# Side-chain chemistry at a minibinder interface with Tum1

A surface that mixes hydrophobic side chains with lysine, arginine and glutamate poses a double problem: a binder must cover the nonpolar parts without burying unpaired charges. Here an 81-residue minibinder faces such a site on Tum1, the probable 3-mercaptopyruvate sulfurtransferase of *Schizosaccharomyces pombe*. All structures and binding outcomes below come from computation, not experiment.

Target sequence: MFSVGKKISFILPIKGVLQKLKDNAQKTVLLDATWYLPTDTKNGKKEYLESRLPGAQYFDIDEAKDHKNPLPHMLPPADEFASYVGKLGIDRNTNVIIYDRKGFFSSPRVFWTFKVFGHEHVFLFPNAFNAWKTEGLELETGEPRTPKPVVYEGAKLNKDLVASFDDIVKVIESPDAAGVHIVDARAHERFLGNVPESRPGLASGHIPTSINIPFTETTAAGITAPKPEEDLEKVFSSHGLTDKSVPIITSCGSGVTASVLFAALKECGFKDVRVYDESWSGYGKRANEDSSLLATGP

Starting binder: DLTEVEKYIIMAYWLFELAREYLEEGKYDRALQLVNLALKWAHRAHELSKKYGHTDLAEEAKRMIEEIEKLRQEIEDAMQS

The starting binder, the first running best, has no reliably predicted placement on the target. Mutations always refer to the binder.

## Helix 1 and binder position 41

In round 1, M11L+W41Y leaves the predicted hold on the target as poor as before. Neither design docks convincingly, so there are no contacts to interpret, and the start is retained.

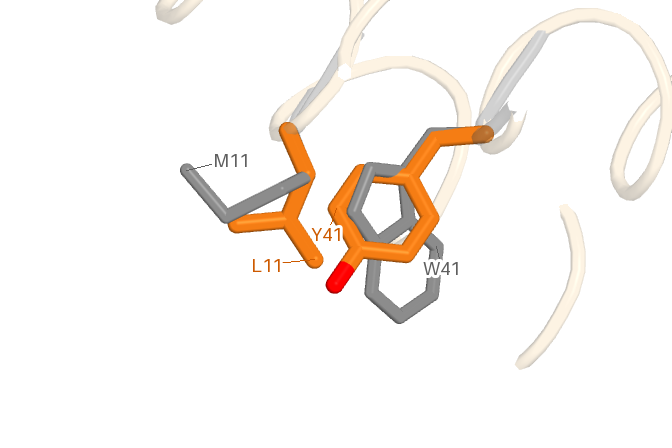
M11L+W41Y, with the old binder laid onto the new pose; close-ups show old side chains gray, new ones orange and target residues blue, though none is near enough here. In every panel, a dashed line is a polar contact in that particular model; the text goes by what most predictions agree on, which may be fewer bonds.

Round 2, E6Y+W41Y, has a favorable effect on predicted binding. A defined pose emerges, with binder Tyr41 resting against target Leu137 and hydrogen-bonding to the Glu138 backbone, while binder Tyr6 finds no lasting partner. Tyr41 plausibly helps, although it did not suffice alongside M11L. Both mutations are carried forward.

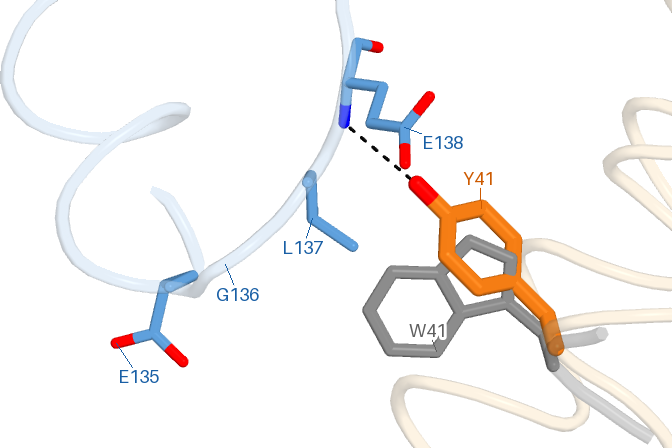
W41Y beside target Glu135, Gly136, Leu137 and Glu138.

## Helix 1 and the periphery

Binding-wise, the R72L variant of round 3 is predicted to be greatly improved, and it becomes the running best. Neither arginine nor leucine at this helix 3 position steadily touches the target, so the contacts do not explain the gain.

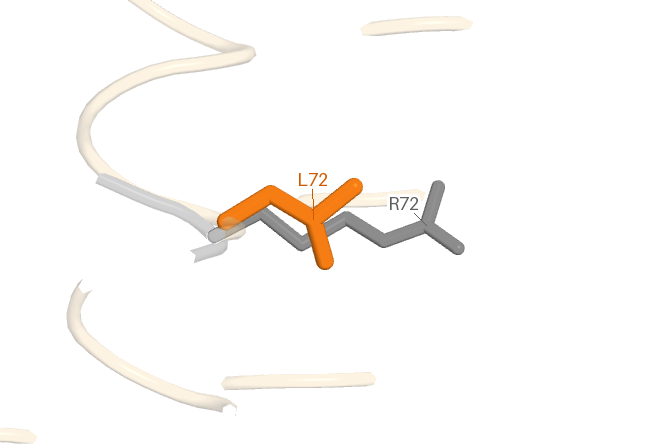
R72L, with no target residue close enough to draw.

In round 4, Y6E+M11Y+L72R makes the modelled hold far weaker and is discarded. Binder Met11 lies against target Leu18, Trp132 and Leu137. Tyrosine keeps the latter two and adds Pro54 and a hydrogen bond to the Glu138 backbone, but loses Leu18, and nearby contacts shift. This hydrophobic patch may prefer flexible methionine to a rigid, polar-tipped ring, although the two reversions, neither in steady contact, could also contribute.

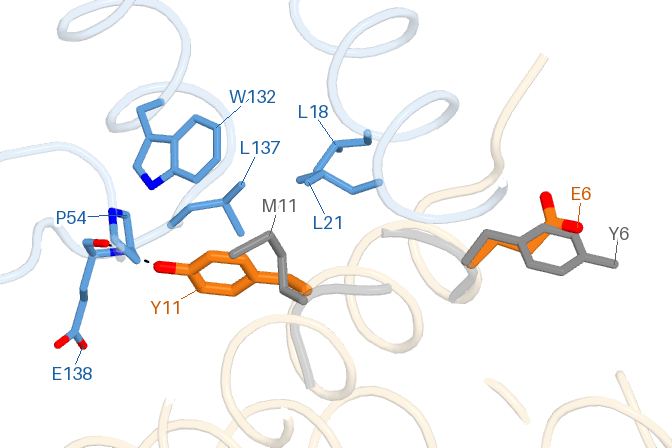
M11Y and Y6E, with target Leu18, Leu21, Pro54, Trp132, Leu137 and Glu138.

Round 5, Y6E+E17Q+L72R, is favorable for computed binding. None of these positions holds a steady contact before or after, leaving the cause unclear. The same two reversions appear in round 4, which suggests that M11Y hurts, that removing the charge at binder position 17 helps, or both. The running best is now the start plus E17Q+W41Y.

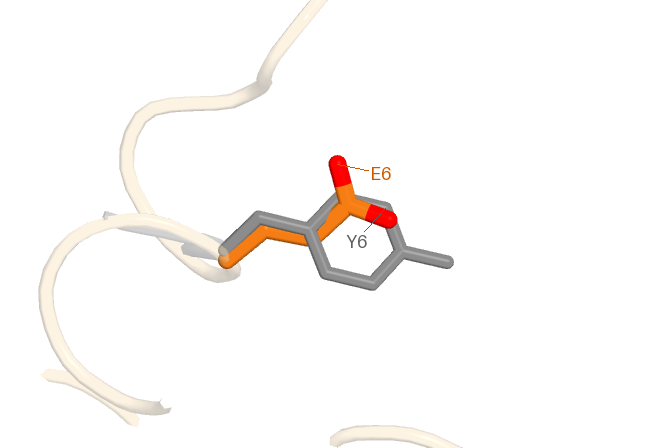
Y6E, with no target residue within drawing range.

## The charged margins

For binding, Q17E+L37R in round 6 is predicted to be slightly impaired and is not kept. Binder Leu37 leans on target Glu138; arginine preserves that contact and adds a salt bridge to it, plus a hydrogen bond to the target Leu139 backbone. The cost of desolvating these groups, or the acid restored at binder position 17, may offset the new bonds.

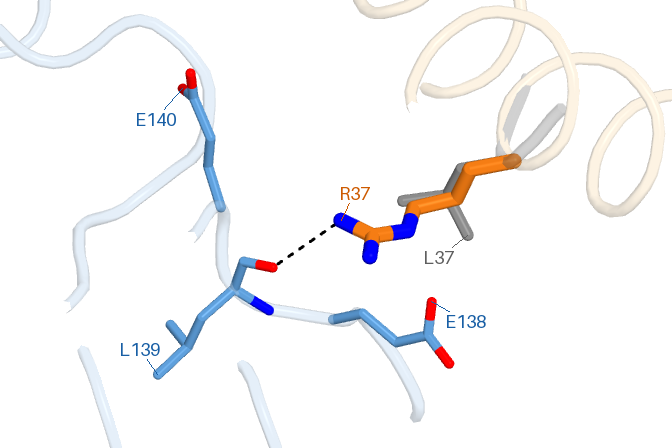
L37R beside target Glu138, Leu139 and Glu140.

With T3E in round 7, the expected hold is essentially unchanged, and the running best stands. Binder Thr3, in a loop, has no regular partner, whereas glutamate forms a salt bridge with target Lys15. Binder Ile10 meanwhile loses target Leu21, perhaps cancelling any benefit from the ion pair.

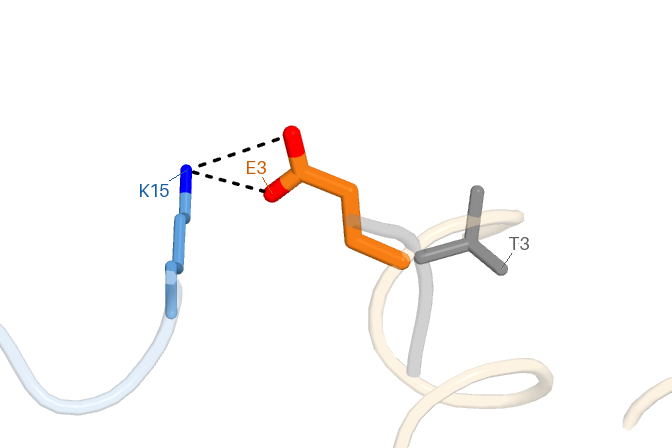
T3E beside target Lys15.

## The middle of helix 1 and its neighbors

Round 8, Y13E+Q17E, is probably unfavorable for predicted binding and is set aside. Binder residue 13 only grazes target Asn24 in either form, and residue 17 remains unengaged. Farther along, binder Leu18 loses target Arg145, and binder Tyr22 loses its packing against target Glu140 and its hydrogen bond to the Glu143 backbone. The added acids may alter how the helix sits.

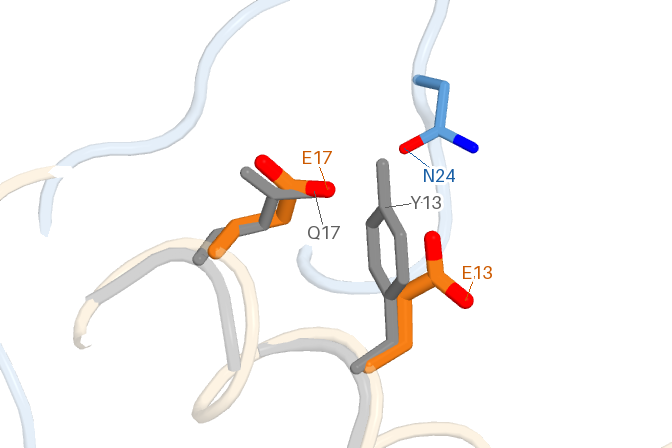
Y13E+Q17E, with target Asn24.

In binding terms, round 9's Q17E+L18F is modelled as impaired and is dropped. Binder Leu18 fits against target Pro54, Gly55 and Arg145, while phenylalanine misses Pro54. The flat ring may match this surface less well, but its effect cannot be separated from that of Q17E.

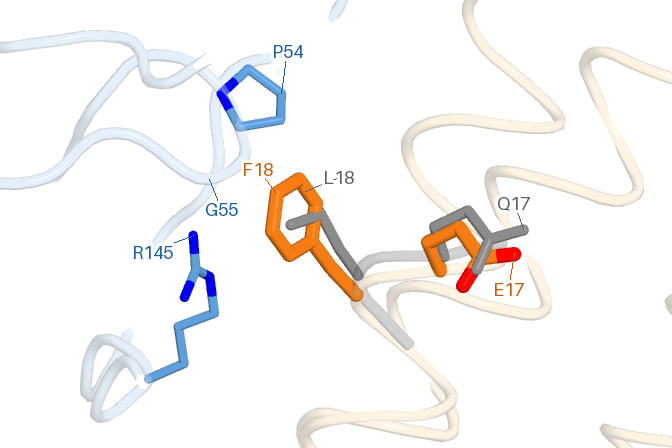
Q17E+L18F, with target Pro54, Gly55 and Arg145.

In round 10, L15I+Q17L+L34M gives a stronger predicted hold, and all three mutations are carried forward. Binder Leu17 reaches target Ala25, a small nonpolar partner that glutamine did not engage. Binder Ile15 and Met34 keep their predecessors' contacts with target Pro54 and Glu140, respectively.

Elsewhere, binder Glu6 gains a salt bridge with target Lys22, and binder Tyr13 and Arg30 settle against target Ala25 and Glu140. Binder Trp14 and Leu18 give up target Thr28 and Arg145. Better hydrophobic cover around Ala25 is a plausible explanation, though no mutation is isolated.

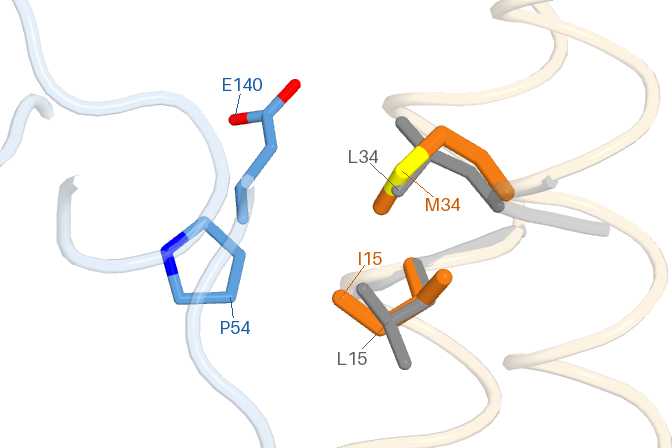
L15I and L34M, with target Pro54 and Glu140.

Round 11, I15L+L17D+M34L, has an unfavorable computed effect and is not adopted. The restored leucines still meet target Pro54 and Glu140, but binder residues 17 and 13 both lose target Ala25. The binder's Glu6 salt bridge also goes, and its Trp14 trades target Leu30 for Thr28. Short, charged aspartate seems a poor substitute for leucine beside an alanine, although the reversions may share responsibility.

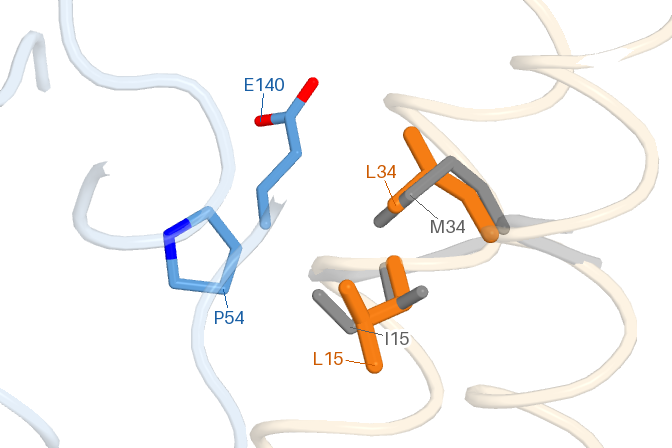
I15L and M34L, with target Pro54 and Glu140.

## Around target Pro54 and the Glu140–Thr146 loop

Binding-wise, D1Y+L17E+K27H in round 12 is predicted to be severely impaired and is rejected. Binder Lys27 forms a salt bridge with target Glu143 and hydrogen-bonds to Thr146 and the Pro144 backbone. Histidine, shorter and mostly neutral, instead touches target Arg145 and bonds to the Thr146 backbone. Binder Glu17 loses leucine's contact with target Ala25, while binder Tyr1, replacing an unengaged aspartate, merely brushes target Lys15. Losing both the lysine network and the nonpolar contact could account for the drop.

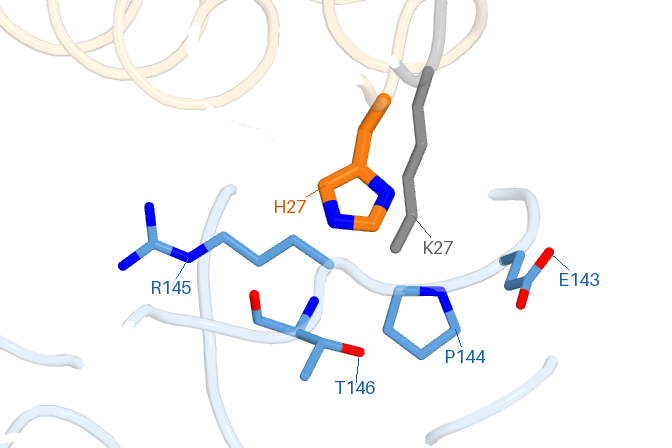
K27H beside target Glu143, Pro144, Arg145 and Thr146.

In round 13, I15L+M64L+R72L leaves the modelled hold about the same, so the running best is retained. Either isomer at binder position 15 contacts target Pro54, and positions 64 and 72 stay unengaged. The large benefit of R72L in round 3 does not recur in this combination.

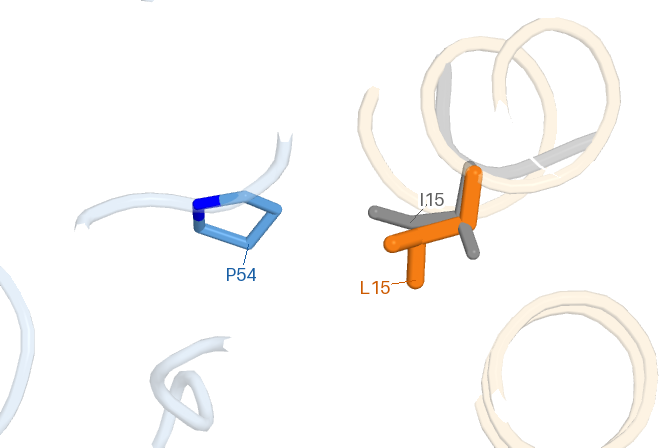
I15L beside target Pro54.

Round 14, Y22R, is strongly unfavorable for predicted binding and is not kept. Binder Tyr22 nestles against target Glu140, Pro144 and Arg145, hydrogen-bonding to Glu140 and the backbones of Glu143 and Arg145. Arginine offers only a salt bridge to Glu140 and packing against Arg145, and binder Glu6 and Lys7 lose contacts at the helix's other end. This single mutation suggests that an ion pair cannot replace the fit of tyrosine's ring and hydroxyl.

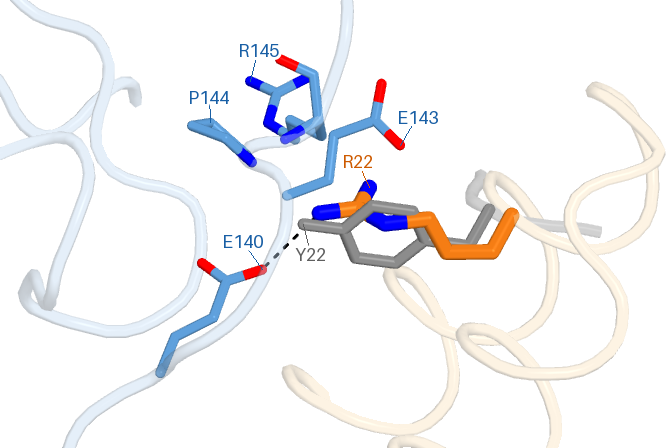
Y22R beside target Glu140, Glu143, Pro144 and Arg145.

## The whole interface

The best design overall comes from round 10 and carries L15I+E17L+L34M+W41Y relative to the start. It has a confidently modelled interface and far better predicted binding than the starting binder.

Final binder: DLTEVEKYIIMAYWIFLLAREYLEEGKYDRALQMVNLALKYAHRAHELSKKYGHTDLAEEAKRMIEEIEKLRQEIEDAMQS

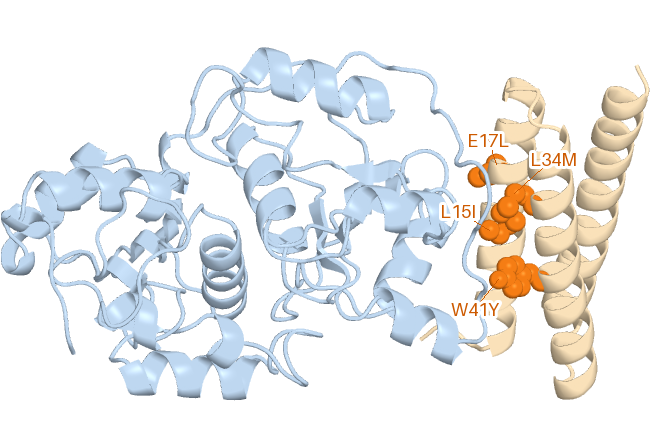
The final complex, with the target pale blue, the binder pale orange and side chains that differ from the start as orange spheres.

The predictions favor a nonpolar face on helix 1. Binder Ile10, Met11 and Trp14 together cover target Leu18, Leu21, Trp132 and Leu137, aliphatic residues at binder positions 15 and 18 meet target Pro54, and binder Leu17 covers target Ala25. On helix 2, Tyr41 combines packing with a backbone hydrogen bond. At the target's Glu140–Thr146 loop, the favored binder residues make several bonds each: Tyr22 has the clearest support, Lys27 is likely important, and Arg30 is well connected but untested.

The predictions disfavor arginine at binder position 22 and, on evidence from combined mutations only, acids at 17, aromatic replacements at 11 or 18, and histidine at 27. Extra salt bridges at the margins bring no evident gain, so the modelled preference is for close nonpolar packing together with hydrogen bonds to the target's loop.